Client: The target is the P pilus assembly/Cpx signaling pathway, periplasmic inhibitor/zinc-resistance associated protein from Gloeobacter.

Target sequence: MCNFKLLLLVTLSWCSSFALAFAQTPPESLDLRGLNLTPDQRSQLQDIRREDQQSAAPIRDGLNTQLNQLRDLYTSDAPDEQVRSQYDRMQVYRQRLERARFDNLMHIRGVLTLEQRAQLRSQFGQRRRTNFSFARP

Starting minibinder: DDEFDFSEEELAGMPPPMRRFVEDTQEFVRAIRRKASPEELEELKFDMLFSLDGFQNYLDEEPVRNIFANDAFKILFPAAQKLADKALKLAEKA

Predicted starting complex, target first:
Amino acid sequence: MCNFKLLLLVTLSWCSSFALAFAQTPPESLDLRGLNLTPDQRSQLQDIRREDQQSAAPIRDGLNTQLNQLRDLYTSDAPDEQVRSQYDRMQVYRQRLERARFDNLMHIRGVLTLEQRAQLRSQFGQRRRTNFSFARP
Amino acid sequence: DDEFDFSEEELAGMPPPMRRFVEDTQEFVRAIRRKASPEELEELKFDMLFSLDGFQNYLDEEPVRNIFANDAFKILFPAAQKLADKALKLAEKA
């Protein structure tokens, strides 16, 4: 079962009760479209992407492990102190991953001009880019 | 190719970061097939890869925000990487 579309359809049938939650989710990621990135900027950002993903991968793996252990403890007869201690362990990895993401944002910032950084300001506060946002005005 | 075509219902059922990645992939593949300029193809390739990262970030954050959040979409990330790889291979042949 390697086909993305087939896996998607199976996942959606499993998750039908959760589809409404996605409509209320805040915007997820930095949007670099519309900044008129030069070819050199895109090349630098792709190098940054590769390097930062490599650094984040072991932290991500650790976080997933700690989260699964927390879920197991929460749903077991474990003492409250053990559950709380596992939450603290998971939070260490979450903080490391958040820091790695912020470092990535700083690396991206270093490639952008001041004008491009100013254009990003409009993305904060839950604004979303649409397919016709600049094509229509 | 039908592995890159998705209905509006399928797109609507995706988490927004996943939908954005899929839409970017579709736009890239469509541009390949119409033999768009090398500049346009590089821009669309960049957009696809960057939105793939956004999907991964979403998958990382959702279960931490709510430890009981459904993370069933995590199994899709390796397949999403393979979908992007297929689009890149298609661009190499064009």
């Amino acid at each position: 079962m390697c086909n993305f579309k087939l896996l998607l359809l199976v996942t959606l049938s499993w998750c039908s009760s959760f589809a409404l939650a996605f409509a209320q989710t805040p915007p997820e990621s930095l949007d670099l479209r519309g900044l008129n990135l030069t070819p050199d900027q895109r090349s630098q950002l792709q190098d940054i992407r590769r390097e930062d993903q490599q650094s984040a991968a072991p932290i991500r793996d650790g976080l997933n492990t700690q989260l699964n252990q927390l879920r197991d403890l929460y749903t077991s007869d474990a003492p409250d102190e053990q559950v709380r201690s596992q939450y603290d362990r998971m939070q260490v990895y979450r903080q490391r991953l958040e820091r790695a993401r912020f470092d990535n944002l700083m690396h991206i910032r270093g490639v952008l001009t001041l004008e491009q950084r100013a254009q990003l300001r409009s993305q904060f506060g839950q604004r979303r880019r649409t397919n016709f946002s600049f094509a229509r005005p | 190719d039908d592995e890159f075509d998705f209905s509006e219902e399928e797109l609507a059922g995706m988490p927004p970061p996943m939908r954005r990645f899929v839409e970017d992939t579709q736009e890239f593949v469509r541009a390949i097939r119409r033999k768009a300029s090398p500049e346009e193809l590089e821009e669309l390739k960049f957009d696809m890869l960057f939105s793939l990262d956004g999907f991964q970030n979403y998958l990382d954050e959702e279960p931490v925000r709510n430890i009981f959040a459904n993370d069933a979409f995590k199994i899709l990330f390796p397949a999403a990487q393979k979908l992007a790889d297929k689009a890149l291979k298609l661009a190499e042949k064009a």

Consultant: Nothing here comes from an assay; every structure and every effect on binding is a prediction.

Client: What is the impact of F46Y+I67P+D71S on binding strength?

Consultant: Predicted binding strength decreases. In binder helix 3, F46 lies against target L32, L37, R42, L45 and Q46, and the more polar tyrosine loses L37 and R42. Proline at loop position 67 gives up target L67, while D71S in helix 4 removes a salt bridge to target R71. Any of these losses could contribute.

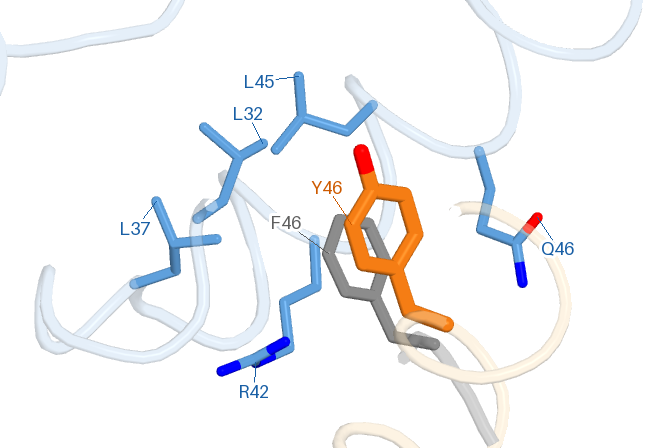
F46Y with target L32, L37, R42, L45 and Q46, showing the old side chain in gray, the new one in orange and target residues in blue. Dashes in these pictures mark polar contacts in a single prediction; the text goes by what most predictions agree on, which may be fewer bonds.

Client: If the L52V+D60L+F68Y mutant were made, would it lose grip on the target?

Consultant: Yes, its predicted grip would loosen sharply. Binder D60, in helix 3, pairs with target R60 and R101, loop residue F68 rests on target Y74, and L52 only grazes target R49. The mutant cannot be placed reliably, so its contacts are unknown. Putting a hydrophobic leucine between two arginines is one plausible cause.

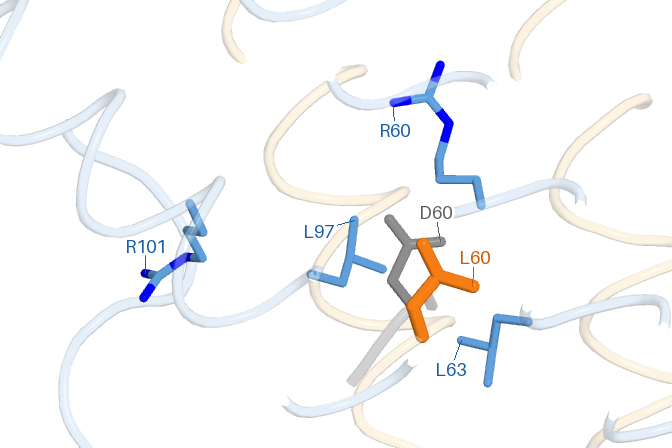
D60L with target R60, L63, L97 and R101.

Client: What happens to binding in the R20Y+E61D+I67P mutant?

Consultant: It is predicted to go down. R20Y, in helix 2, removes a salt bridge to target D31. The shorter acid at binder position 61 still pairs with target R101 but sits near target E28, which may repel it. Proline again loses target L67.

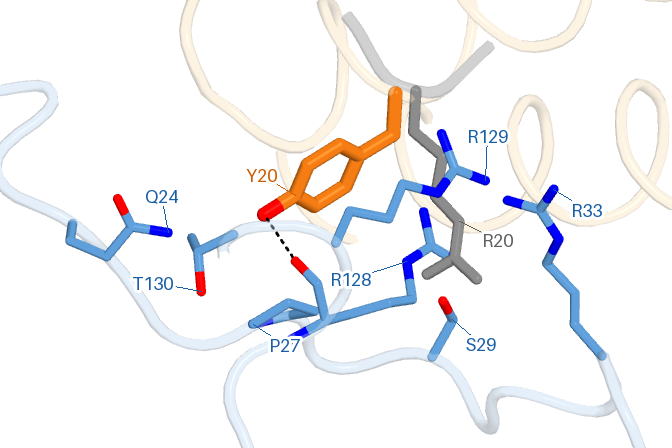
R20Y with nearby target residues including S29, R33 and T130.

Client: Tell me what E61P+A80S+L83K does to affinity for the target.

Consultant: It lowers the computed affinity. E61P trades the salt bridge to target R101 for contact with target T25 and a backbone hydrogen bond to target R94, and proline may strain helix 3. In helix 4, S80 hardly reaches target F4, though K83 still touches it. The binder shifts, losing salt bridges to target K5 and R60.

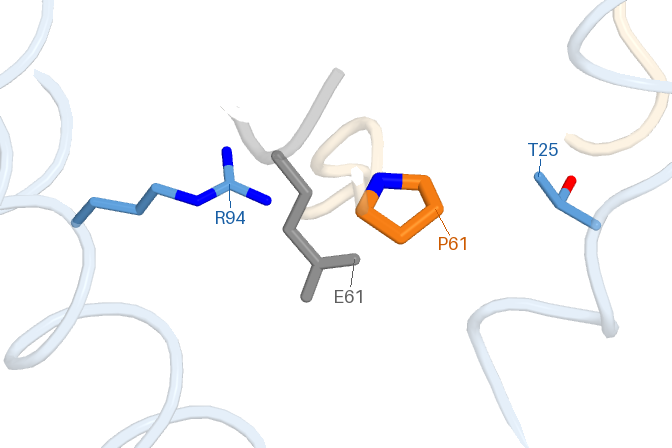
E61P with target T25 and R94, the old binder overlaid on the new pose.

Client: After E10A+E42L+I67M, how well does this binder bind?

Consultant: Probably less well than before, by the prediction. E10A, in helix 1, gives up a salt bridge to target K5 and contact with target L9. Neither residue at binder position 42 holds a lasting contact. M67 exchanges target L67 for Y74, while binder D60 loses its pairing with target R101. The missing charge pairs may explain the decline.

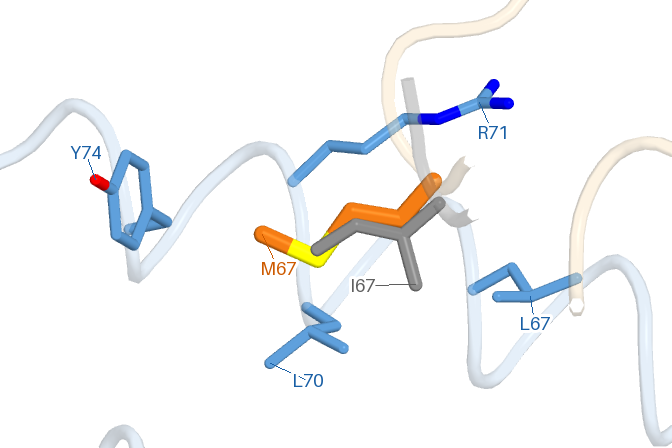
I67M with target L67, L70, R71 and Y74.

Client: What is the impact of M18E+L49Q+D60E on binding strength?

Consultant: Modelled binding strength decreases. Binder M18, in helix 2, covers target F4 and L8, a hydrophobic patch that glutamate largely abandons and probably suits poorly. Q49 loses a backbone hydrogen bond to target R49, while E60 keeps both salt bridges. The binder also moves, taking its F6 and M14 off that patch.

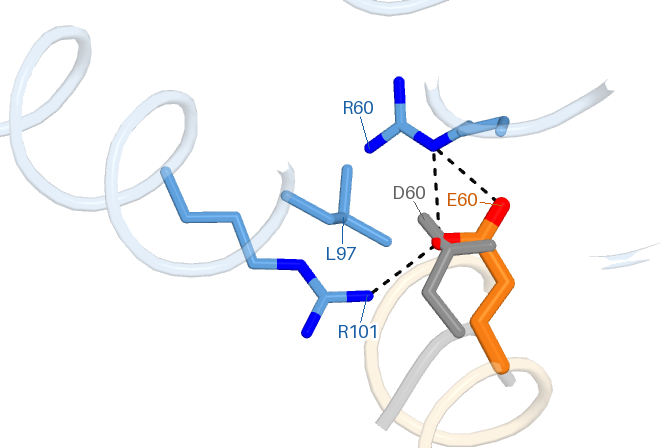
D60E with target R60, L97 and R101.

Client: Would the D5Q+L52E+G54E mutant lose grip on the target?

Consultant: Yes, its grip is expected to loosen. Helix 3 gains a salt bridge from E52 to target R49 and a hydrogen bond from E54 to the backbone of target L30. However, binder positions 5 and 10 release target K5, and M18 and V22 leave target F4. The new polar contacts apparently fail to compensate.

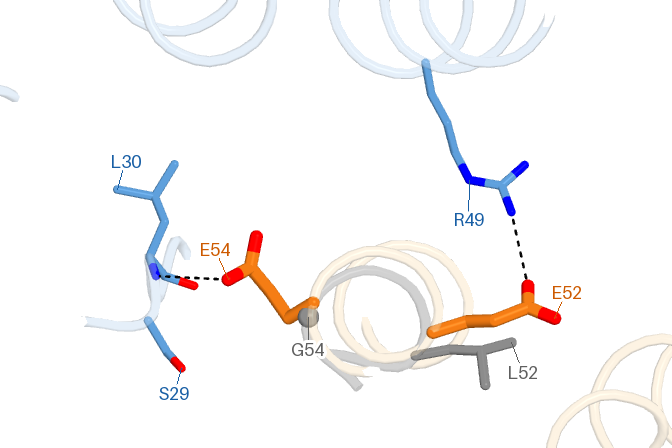
G54E and L52E with target S29, L30 and R49.

Client: What happens to binding with D5E+L49I+F50K?

Consultant: It likely goes down, according to the prediction. Binder F50, in helix 3, nestles against target L32 and I108; lysine keeps only L32 and brings a charge to a hydrophobic spot, which is probably costly. I49 also loses the backbone hydrogen bond to target R49, while E5 preserves the one to target K5.

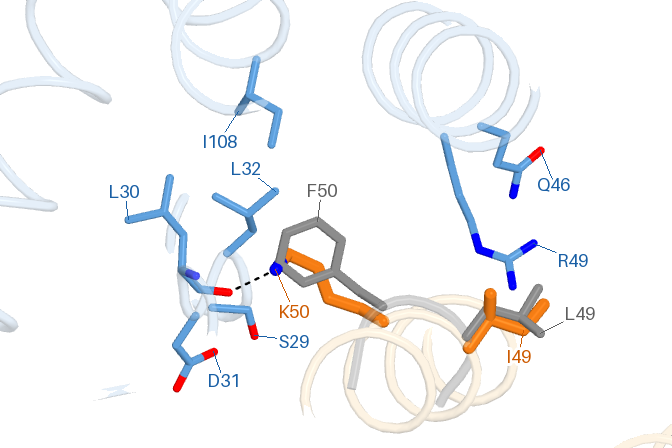
F50K and L49I with target residues including L32, R49 and I108.

Client: Tell me what D5R+L49M+I67E does to affinity.

Consultant: It lowers predicted affinity greatly. Binder E67 forms a salt bridge with target R71 but surrenders the packing against target L67 and L70. R5 keeps its backbone hydrogen bond, whereas M49 loses its own. The binder shifts, and its V64 leaves target L63 and R94. This suggests a charge pair is a poor substitute for hydrophobic contact here.

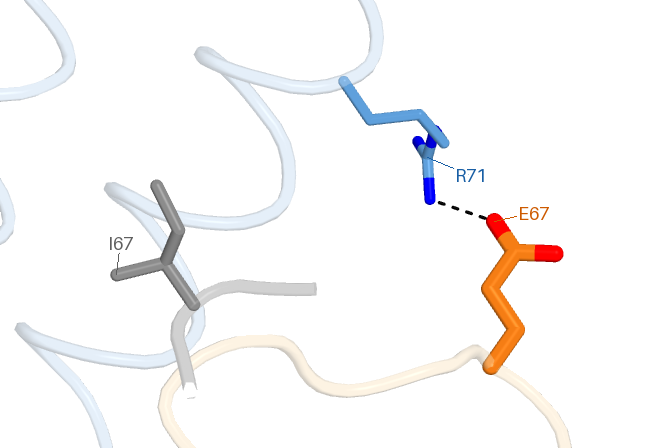
I67E with target R71, the old binder overlaid on the new pose.

Client: After M14F+D60E+P63A, how well does it bind?

Consultant: It is predicted to bind better, and this mutant replaces the starting design as the running best. In a binder loop, F14 reaches target L12 as well as L8. E60 retains the salt bridges to target R60 and R101, while A63 mostly withdraws from target L67 but may suit helix 3 better than proline. As the pose adjusts, binder F50 trades target I108 for L45 and R49, and N57 gains a hydrogen bond to target R60. No change earns the credit alone; D60E also appears in an earlier, poorer mutant.

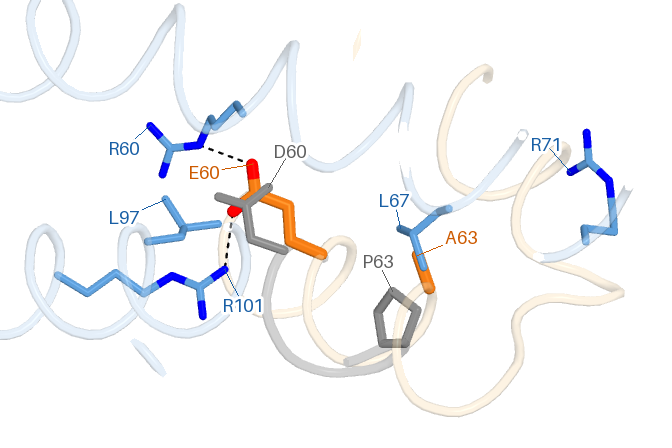
D60E and P63A with target R60, L67, R71, L97 and R101.

Client: What is the impact of adding R20N+D24A+I67F to that running best?

Consultant: Predicted binding strength is about the same, so these changes are not kept. Binder F67 spans target L70, R71 and Y74, where isoleucine now touches only L70. Helix 2 loses its salt bridges from positions 20 and 24 to target D31 and R33, although binder N20 and E23 take up bonds to R33. Gains and losses may cancel.

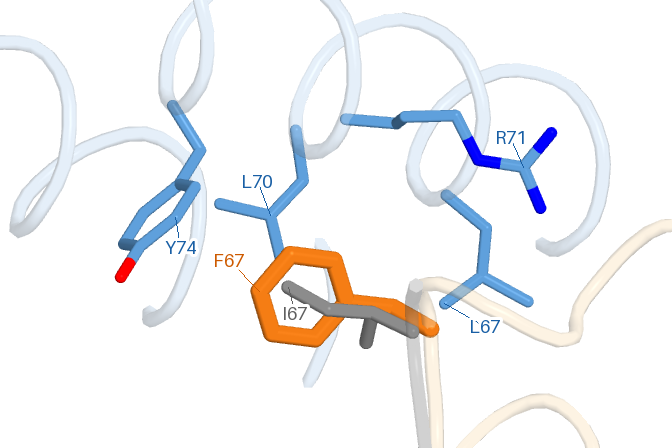
I67F with target L67, L70, R71 and Y74.

Client: Would the R20N+F46L+I67F mutant lose grip?

Consultant: No, its predicted grip would tighten, making it the running best. Binder F67 again spans target L70, R71 and Y74. N20 loses the salt bridge to target D31 but removes a positive charge near target R33 and R127. The smaller L46 keeps only target R42 and L45, while binder F50 regains target I108. Since the previous mutant shares R20N+I67F, the difference lies in adding F46L, keeping D24, or both.

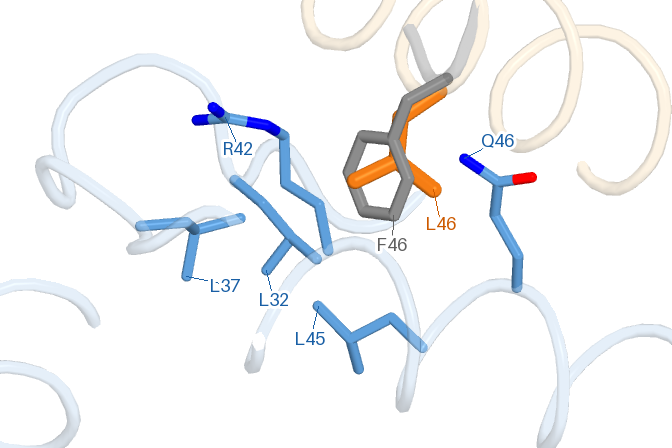
F46L with target L32, L37, R42, L45 and Q46.

Client: What happens to binding when F6Y+Q56N+V64T is added?

Consultant: It is expected to fall steeply. Binder loop residue 6 moves from target F4 to K5, and the shorter N56 no longer reaches target R60. In helix 3, V64 sits against target L63, M90 and R94; threonine adds a hydrogen bond to R94 but loses M90. Trading packing for polar contacts may be the problem.

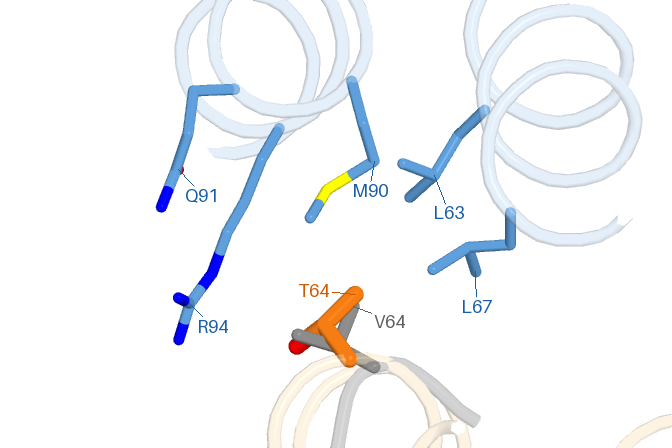
V64T with target L63, L67, M90, Q91 and R94.

Client: Tell me what F14M+F68G+N70L does to affinity.

Consultant: It leaves computed affinity roughly unchanged, and the running best stands. Binder M14 slips off target L8, and G68 gives up target Y74 and T75. In helix 4, L70 replaces hydrogen bonds to target N64 and N68 with packing across target L67, N68 and R71, which may offset those losses.

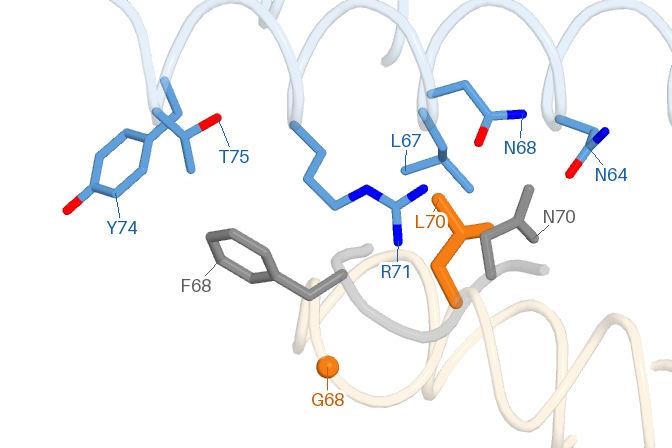
N70L and F68G with target N64, L67, N68, R71, Y74 and T75.

Client: After E61T+F68M+N70T, how well does it bind?

Consultant: Much less well, in the prediction. E61T removes salt bridges to target R94 and R101, N70T loses target N64, L67 and N68, and binder M68 keeps target Y74 but not T75. The pose shifts and helix 3 loses further hydrogen bonds, so the polar network seems to give way at several points.

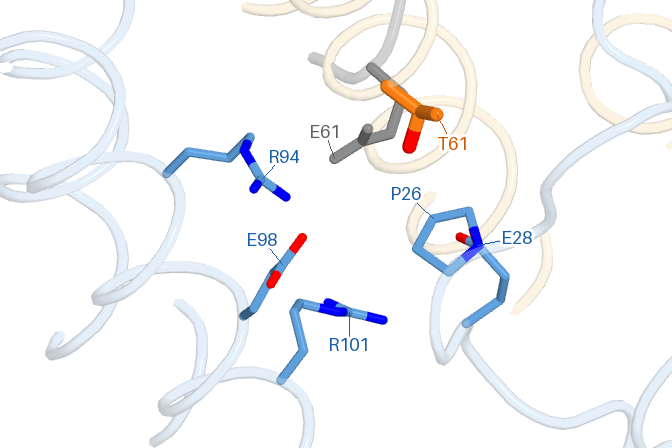
E61T with target P26, E28, R94, E98 and R101.

Client: What is the impact of E62P+R65K+F68I on binding strength?

Consultant: Predicted binding strength decreases greatly. Binder positions 62 and 65 make little or no target contact before or after, so their contacts explain little. I68 loses target Y74 and T75, but glycine's similar loss is tolerated alongside F14M+N70L. Proline may distort helix 3, which would fit binder V64 losing target M90 and N70 losing target N64 and L67.

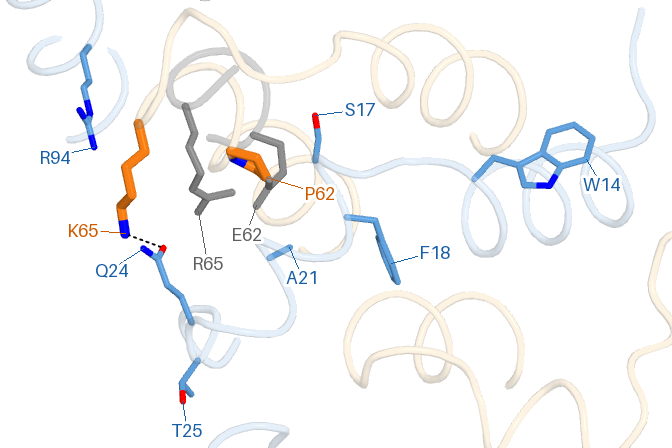
E62P and R65K with target residues including Q24, T25 and R94.

Client: Which design comes out best, and what does this target want from a binder?

Consultant: The best carries M14F+R20N+F46L+D60E+P63A+I67F. It is predicted to bind far better than the start, with a confidently modelled interface.

Final sequence: DDEFDFSEEELAGFPPPMRNFVEDTQEFVRAIRRKASPEELEELKLDMLFSLDGFQNYLEEEAVRNFFANDAFKILFPAAQKLADKALKLAEKA

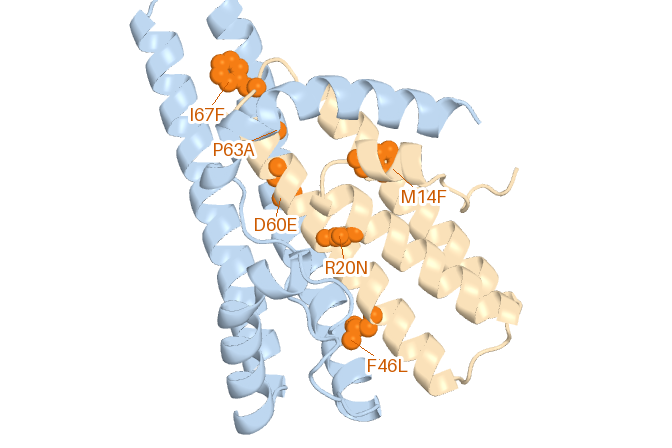
The whole final complex, with the target in pale blue, the binder in pale orange and side chains that differ from the start as orange spheres.

Consultant: The predictions favor an acidic helix 3 facing the target's arginines: binder E43 with target R42, D53 with R49, E60 with R60 and R101, and E61 with R94 and R101. Binder D24 and D71 add salt bridges to target R33 and R71, while binder N57 and N70 supply hydrogen bonds.

They also favor hydrophobic side chains around that network: binder F6 and F14 on target F4 and L8, binder L46 and F50 around target L45, binder V64 against target L63 and M90, and binder F67 across target L70, R71 and Y74. Binder F68 adds packing but appears dispensable in at least one setting.

Because every mutant combines changes, the cautions are inferences. The predictions argue against removing the acids at binder positions 60 and 61, putting charges at 18, 50 or 67, making 6 or 64 more polar, and placing proline at 61, 62 or 67. A new salt bridge seems a poor bargain when it costs existing hydrophobic packing.